# Nanobody replacements against Arabidopsis NPY3

The target is the phototropic-responsive NPH3 family protein NPY3 from Arabidopsis thaliana.

Target sequence: DWWVEDLAELSIDLFKRVVSTIRRKGGVLPEVIGEALEVYAAKRIPGFMIQNDDNDDEEDVMEQRSLLETLVSMLPSEKQSVSCGFLIKLLKSSVSFECGEEERKELSRRIGEKLEEANVGDLLIRAPEGGETVYDIDIVETLIDEFVTQTEKRDELDCSDDINDSSKANVAKLIDGYLAEISRIETNLSTTKFITIAEKVSTFPRQSHDGVYRAIDMFLKQHPGITKSEKKSSSKLMDCRKLSPEACAHAVQNERLPLRVVVQILFFEQVR

Starting nanobody (numbered sequentially, not by an antibody scheme): QVQLQESGGGLVQPGGSLRLSCAASGFEFDNYDMNWVRQAPGKGLEVVSDISSSGYSTYYADSVKGRFTISRDNAKNTLYLQMNSLKPEDTAVYYCAAQWGYEPSEYQYRGPGTQVTVSS

Modelled complex:
């Protein structure tokens, strides 16, 4: 819509007034309002499209914080009005510009509603300077917790069971891929943290456990100093009976796995 | 049935560019790290570049750093290699490969390859 780009030229106060008026009059879909917000954010927030480790001026941070908080307050409540990717970019910016806890909590809640739409790259959010890891893993845990909480509420209401199973499957695949990626990147990723994240989605449906196996193997490969107990704990995350024949063939030759796991895989292939 | 099919090879002059593509089917593409591996005449296999399953982490052999760019489109199940500033030393058959990790010996699947010839 042509008016969307024109609105991005306005000050935040005038933008808010115009959008509020449009919403009161009706006749404009929430998705169009979401588009207007996205175009505005992309134009007016420095580094919005690409997360940067900028040395921002403290005065600019305060101004950007206020702008960002206003945009979050204007988000339409309709789930489909804004994309998960947009919400995650807002969350990244909200951390960078130190927005209030209420805004970050609301963003986390909204992202949790549609986490199945995210890509692994969306979840690779830079940690604050001086942190132990390159990427912020705690923020991802929060997003997963929001998703789990909301799907548990939907399960209690017995609504859209097929939709819930599809969403859980997509999130399981997403988190398996995320774990593989951060295991590759983060030499300081603890076994406890890896297992904690994996367990949040461990009961979710999967076509196979190949993704889980791959995440575990990547973790073991990049963390050769972990103890036998830690290897055992990590290996319990996958169900060997749910590995594809291809994954089984790879795993039985994999010297990083505990011997007991390799024997289990060989046994299950035999009795199948 | 698993398939990896490379395309985009050909004859090019030194300094030229080519873009290789690899179409994948029959497996869950976005669960695999992907590689470009090449074999020059009379030589063994050399890993040219790797890209993680998400597309976020990449690796390049020293001989191609700054000239080649690996990418993937998981929605289209396609792997790419943009090759710029080509040298006669880049002449090889280029293979698309899928693997569980970084090491070439762990290739799960490999395509038939596409010929790249850099000659004046």
């Amino acid at each position: 819509d042509w008016w969307v780009e024109d609105l991005a030229e306005l000050s935040i106060d005038l933008f808010k007034r115009v959008v509020s008026t449009i919403r009161r009059k009706g006749g404009v879909l929430p998705e169009v309002i979401g588009e207007a917000l996205e175009v505005y954010a992309a134009k007016r927030i420095p580094g919005f499209m690409i997360q940067n480790d900028d040395n921002d001026d403290e005065e600019d941070v305060m101004e950007q914080r206020s702008l960002l908080e206003t945009l979050v307050s204007m988000l339409p409540s309709e789930k489909q009005s804004v994309s998960c990717g947009f919400l995650i970019k807002l969350l990244k910016s909200s951390v960078s510009f130190e927005c209030g806890e209420e805004e970050r909590k609301e963003l986390s809640r909204r992202i949790g509603e549609k986490l199945e739409e995210a890509n692994v790259g969306d979840l690779l959010i830079r940690a604050p300077e001086g942190g132990e890891t390159v990427y912020d893993i705690d923020i991802v845990e929060t997003l997963i917790d929001e998703f789990v909480t909301q799907t548990e509420k939907r399960d209690e209401l017995d609504c859209s069971d097929d939709i819930n199973d599809s969403s859980k499957a997509n999130v399981a695949k997403l988190i398996d891929g995320y774990l593989a990626e951060i295991s590759r990147i983060e030499t300081n990723l603890s076994t406890t943290k890896f297992i904690t994240i994996a367990e949040k989605v461990s009961t979710f449906p999967r076509q196979s456990h190949d993704g889980v196996y791959r995440a575990i193997d990547m973790f073991l490969k990049q963390h050769p100093g972990i103890t036998k107990s830690e290897k055992k704990s990590s290996s319990k995350l996958m169900d060997c009976r749910k590995l594809s024949p291809e994954a089984c063939a790879h795993a039985v030759q994999n010297e990083r796995l505990p011997l007991r796991v390799v024997v289990q895989i060989l046994f299950f292939e035999q009795v199948r | 049935q698993v398939q990896l099919q490379e395309s985009g090879g050909g004859l090019v002059q030194p300094g030229g560019s080519l873009r290789l593509s690899c179409a994948a089917s029959g497996f869950e593409f976005d669960n695999y790290d992907m590689n470009w591996v090449r074999q020059a005449p009379g030589k063994g296999l050399e890993v040219v570049s790797d890209i993680s399953s998400s597309g976020y982490s990449t690796y390049y052999a020293d001989s191609v750093k700054g000239r080649f760019t690996i990418s993937r489109d998981n929605a289209k199940n396609t792997l790419y290699l943009q090759m710029n500033s080509l040298k006669p030393e880049d002449t090889a058959v280029y293979y698309c490969a899928a693997q569980w990790g970084y090491e070439p010996s762990e290739y799960q699947y490999r395509g038939p390859g596409t010929q790249v010839t850099v000659s004046s």

All structures and binding effects here are model predictions, so experiments could show something different.

## 1. Tyr56→Trp

In our computational screen, Tyr56→Trp is predicted to strengthen binding greatly. In CDR2, the tyrosine rests against target Leu124, Tyr135 and Glu181 and hydrogen-bonds to Tyr135. Tryptophan keeps these contacts and also reaches target Gly121, although binder Ser57 loses its backbone hydrogen bond to Glu181. The larger ring probably fills the space that glycine leaves on the helix surface. This mutant becomes the parent.

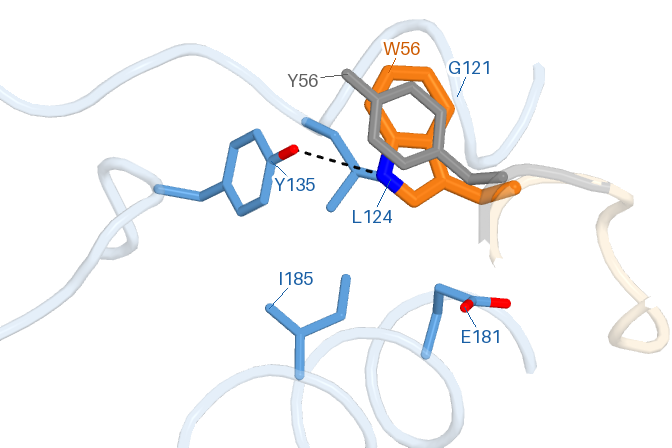
Tyr56→Trp, with the old side chain gray, the new one orange, and target Gly121, Leu124, Tyr135, Glu181 and Ile185 blue. Here and below, any dashes link polar atoms that lie close in one sampled model; the text counts only contacts that most of the models share.

## 2. Glu28→Asp

Following Glu28→Asp, the nanobody is expected to bind about as strongly as before. The shorter CDR1 side chain gives up a salt bridge to target Lys173, while binder Asp30 settles against that lysine, possibly compensating. Other losses, including the hydrogen bond from binder Trp56 to target Tyr135, carry no evident net cost. The parent stays.

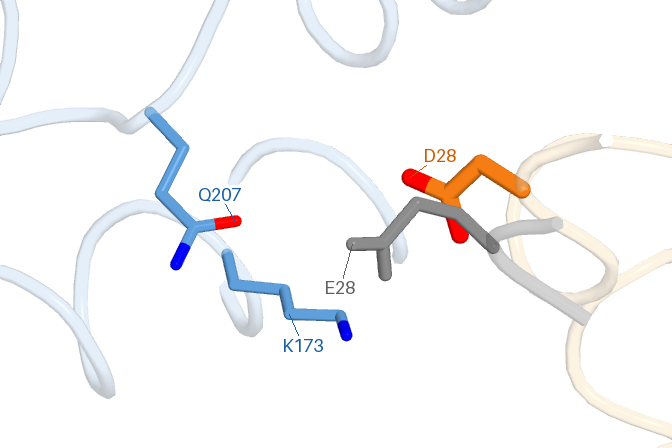
Glu28→Asp beside target Lys173 and Gln207.

## 3. Trp56→Met

What Trp56→Met does to predicted binding is reduce it sharply. Tryptophan covers target Gly121, Leu124, Tyr135 and Glu181, whereas the methionine mutant cannot be placed reliably, so its contacts are unknown. Since tyrosine also occupies this patch, the likely need is a broad, rigid ring that a flexible hydrophobic chain cannot replace. Trp56 is kept.

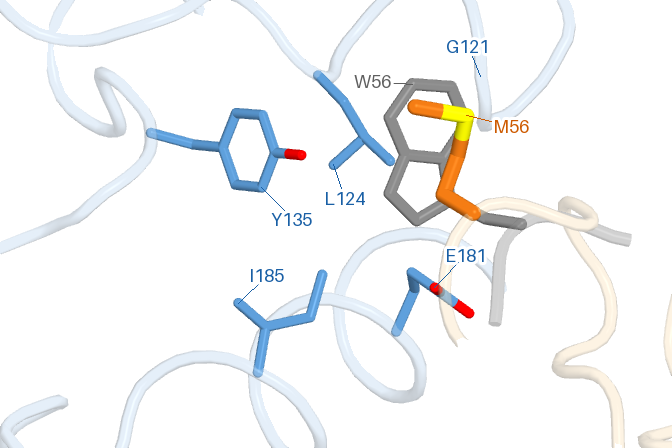
Trp56→Met with target Gly121, Leu124, Tyr135, Glu181 and Ile185.

## 4. Gly44→Glu

With Gly44→Glu, the binder's modelled hold on the target is essentially unchanged. Neither residue engages the target from this framework position. Elsewhere, the shifts include a new salt bridge from binder Glu106 to target Arg256 and lost contact between binder Tyr102 and target Met218. The replacement is dropped.

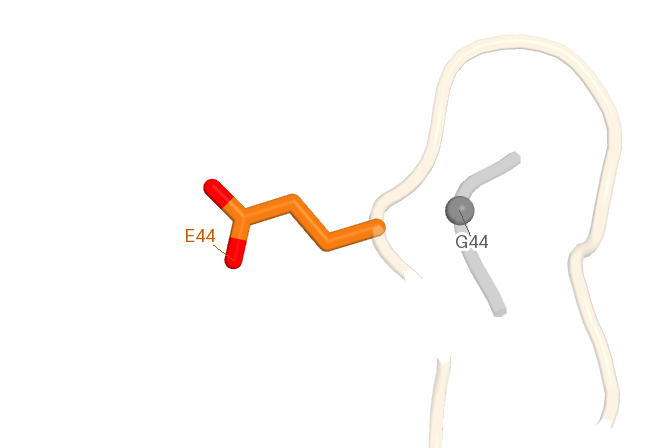
Gly44→Glu, with no target residue near enough to draw.

## 5. Trp56→Tyr/Tyr59→Trp/Trp100→Phe

For Trp56→Tyr/Tyr59→Trp/Trp100→Phe, the computed call is binding about equal to the parent's. Tyr56 loses the packing against target Gly121 and Tyr135 but reaches Ile185, and position 59 stays out of lasting contact. In CDR3, Phe100 retains the tryptophan's contacts with target Asp210, Tyr213, Ala247 and His250, adding Arg214 and a backbone hydrogen bond to His250.

Tyrosine at 56 fares much worse than tryptophan on its own, so the other replacements may be offsetting that loss. The set is not carried forward.

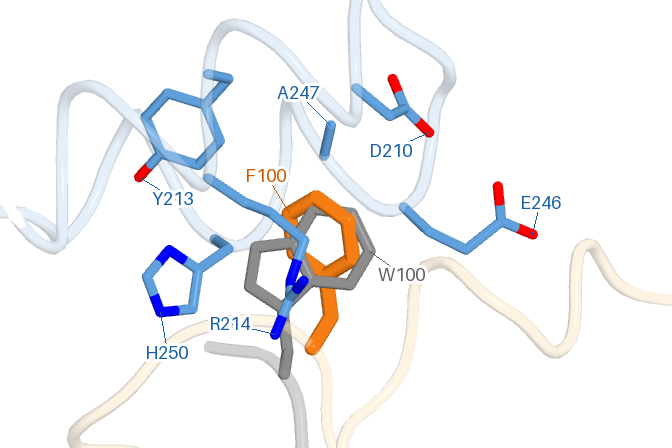
Trp100→Phe among target Asp210, Tyr213, Arg214, Glu246, Ala247 and His250.

## 6. Ala75→Ser/Pro88→Ala/Trp100→Phe

In our screen, Ala75→Ser/Pro88→Ala/Trp100→Phe is predicted to strengthen binding. Framework positions 75 and 88 lie outside the interface. Phe100 again adds contact with target Arg214 and a backbone hydrogen bond to His250, this time with binder Trp56 in place. The smaller ring may sit better between the target's helices, though no mutant tests it alone. All three replacements enter the new parent.

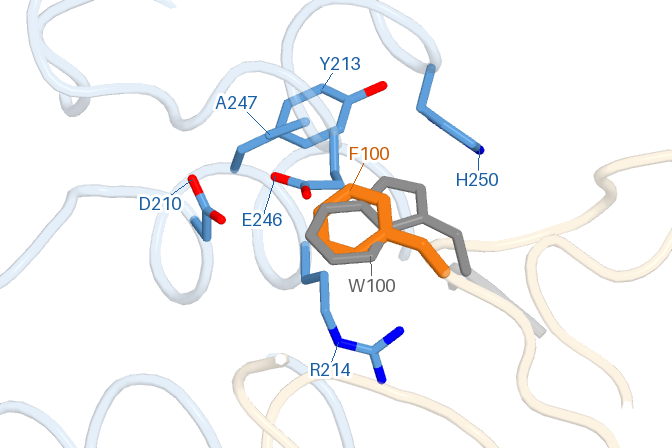
Trp100→Phe with target Asp210, Tyr213, Arg214, Glu246, Ala247 and His250.

## 7. Asn31→Glu

Following Asn31→Glu, the nanobody is predicted to bind more weakly. In CDR1, Asn31 lies against target Arg214 and makes a backbone hydrogen bond to it. Glutamate forms salt bridges with target Lys173 and Arg214, but Arg214 loses its salt bridge to binder Asp33 and its hydrogen bond to binder Ser53. The added charge seems to draw the arginine away from partners that already suit it. Asn31 stays.

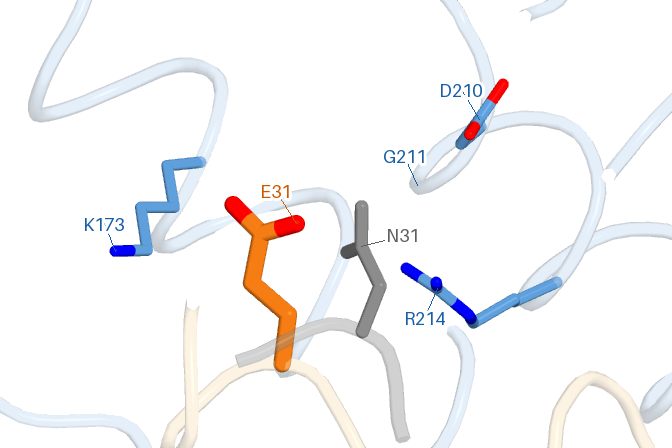
Asn31→Glu near target Lys173, Asp210, Gly211 and Arg214.

## 8. Glu6→Ala

Relative to the parent, Glu6→Ala does essentially nothing to computed binding. This framework position has no stable target contact in either form. Binder Tyr102 picks up contacts with target Arg184 and Gln222 without apparent benefit, and the parent is retained.

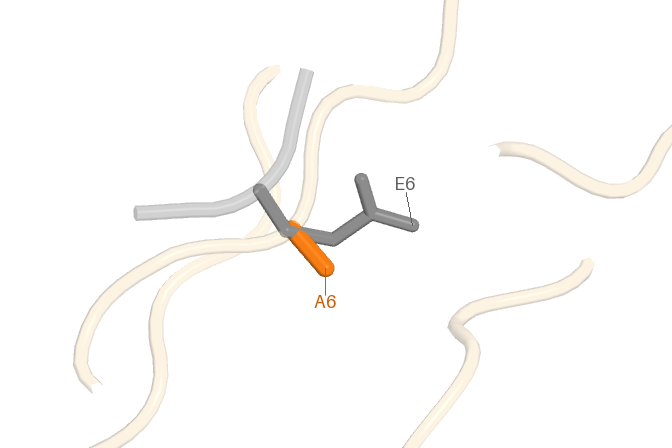
Glu6→Ala, with no target residue within drawing distance.

## 9. Gln1→Ala

With Gln1→Ala, the predicted hold on the target stays about the same. The binder's first residue is off the interface before and after. Binder Phe100 loses contact with target Arg214, which suggests that this contact alone is not decisive. Gln1 is kept.

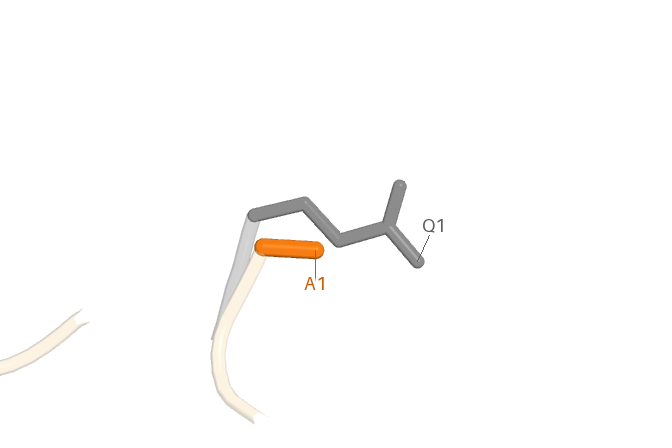
Gln1→Ala, with no target residue close enough to show.

## 10. Val47→Phe/Val93→Thr/Arg110→Trp

For Val47→Phe/Val93→Thr/Arg110→Trp, the computed call is improved binding over the parent. None of these framework residues, old or new, holds a contact with the target. However, binder Tyr102 in CDR3 gains a hydrogen bond to the backbone of target Arg214 and lies against Arg214 and Asp217. The framework may be supporting a better loop position, but the contacts do not reveal how, or which replacement matters. This mutant becomes the parent.

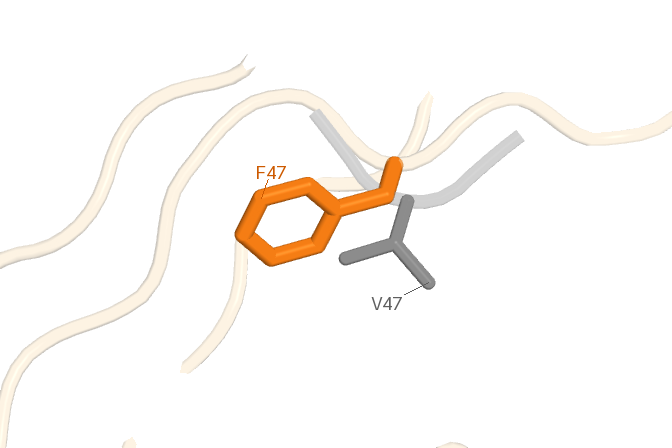
Val47→Phe, with no target residue near enough to appear.

## 11. Tyr32→Lys/Tyr59→Asp/Tyr102→His

Our screen predicts that Tyr32→Lys/Tyr59→Asp/Tyr102→His leaves binding about unchanged. In CDR1, Lys32 turns a glancing contact with target Glu246 into a salt bridge, while Asp59 gives up the tyrosine's faint contact with target Arg184. His102 preserves the hydrogen bonds to target Arg214 and Lys221 and still meets Asp217 and Met218, but no longer packs against Lys221. A smaller polar ring appears to do much of the tyrosine's job, though gains and losses could be cancelling. The parent stays.

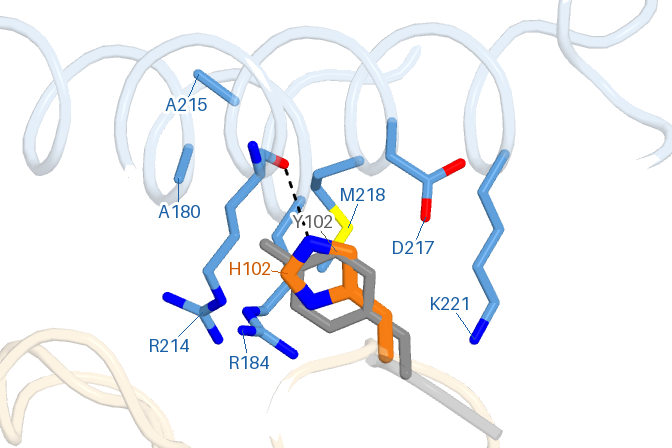
Tyr102→His with target residues including Arg184, Arg214, Asp217, Met218 and Lys221.

## 12. Leu45→Arg

Following Leu45→Arg, binding is expected to be about as strong as before. Neither framework side chain engages the target. Among the shifts elsewhere, binder Glu103 gains a hydrogen bond to target His250 but also approaches the similarly charged Asp217, and binder Ser57 loses its backbone hydrogen bond to target Glu181. The replacement is not kept.

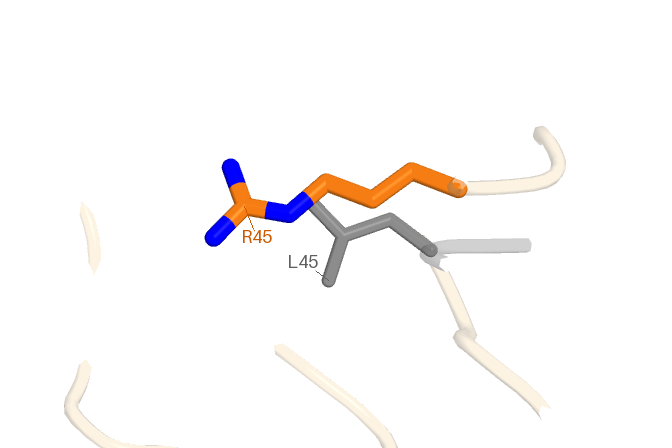
Leu45→Arg, with no target residue close enough to draw.

## 13. Glu6→Ala

On the present parent, Glu6→Ala probably reduces predicted binding. Position 6 remains off the interface, but binder Glu103 loses its salt bridge to target Arg256, and binder Asp30 stops packing against target Lys173. These losses may outweigh binder Glu28 moving away from the like charge of target Asp210 and binder Ser54 closing on target Glu181. The same replacement is neutral in mutant 8, so any cost seems indirect and dependent on the surrounding framework. Glu6 stays.

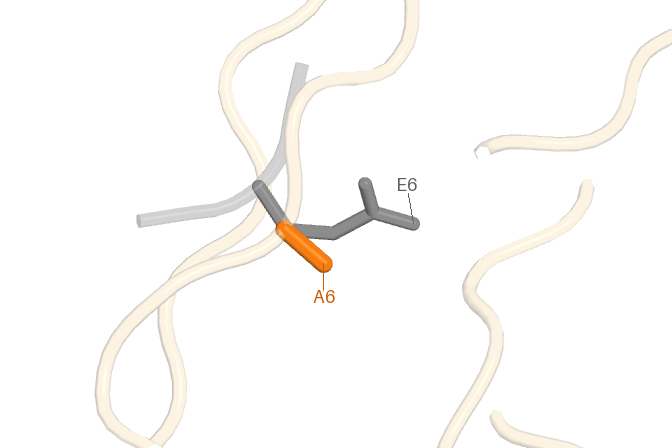
Glu6→Ala, with no target residue near enough to show.

## 14. Leu11→Phe/Glu28→Asp

With Leu11→Phe/Glu28→Asp, the modelled hold on the target is about unchanged. Framework position 11 makes no lasting contact either way. Glu28 in this parent hydrogen-bonds to target Ser208 while sitting near the negative Asp210, and Asp28 exchanges that setting for a salt bridge to target Lys173. As in mutant 2, neither acid shows an advantage, and the parent is retained.

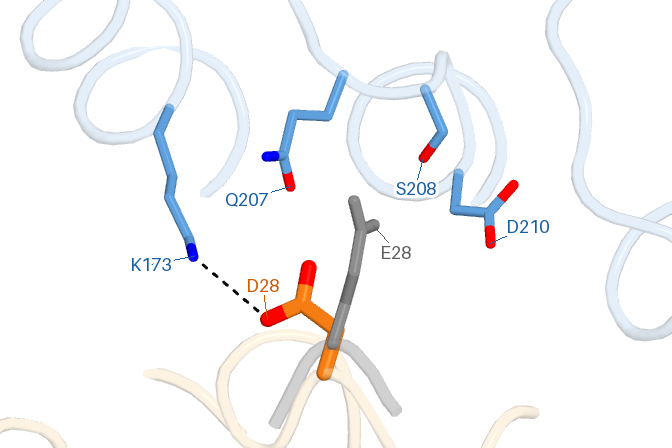
Glu28→Asp with target Lys173, Gln207, Ser208 and Asp210.

## Final design and what the target favors

The best design is mutant 10, which carries Val47→Phe/Tyr56→Trp/Ala75→Ser/Pro88→Ala/Val93→Thr/Trp100→Phe/Arg110→Trp. It is predicted to bind far better than the starting nanobody, with a confidently modelled interface.

Final sequence: QVQLQESGGGLVQPGGSLRLSCAASGFEFDNYDMNWVRQAPGKGLEFVSDISSSGWSTYYADSVKGRFTISRDNSKNTLYLQMNSLKAEDTATYYCAAQFGYEPSEYQYWGPGTQVTVSS

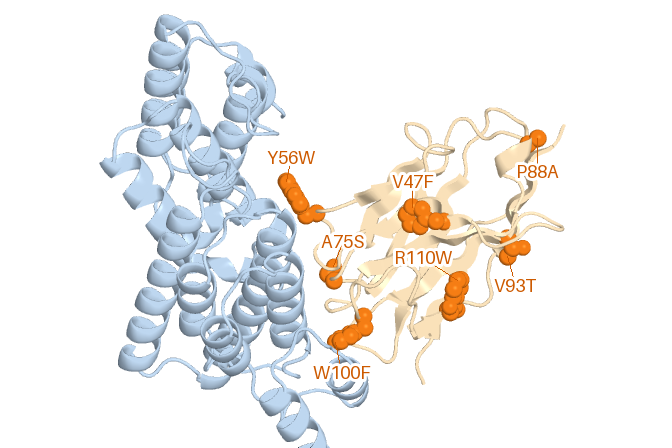
The final complex, with the target pale blue, the binder pale orange and the side chains that differ from the start as orange spheres.

The predictions favor aromatic rings at binder positions 56, 100 and 102. The clearest preference is tryptophan at 56, over target Gly121, Leu124, Tyr135 and Glu181. Phenylalanine suits position 100, against target Tyr213, Ala247 and His250, although its benefit appears only in combination. At 102, tyrosine or possibly histidine fits along target Arg214, Asp217 and Met218.

Around these rings, the favored design keeps a polar network. Binder Asp30 pairs with target Lys173, Asp33 with target Arg184 and Arg214, and Glu103 with target Arg256. Binder Ser52, Ser54 and Ser57 hydrogen-bond to target Glu181, while binder Asn31 and Ser53 hold target Arg214.

The predictions argue against methionine at 56 and against glutamate at 31, where new salt bridges come at the expense of existing contacts. Most single framework replacements change little, but the models favor keeping Phe47, Thr93 and Trp110 together, and probably Glu6 with them.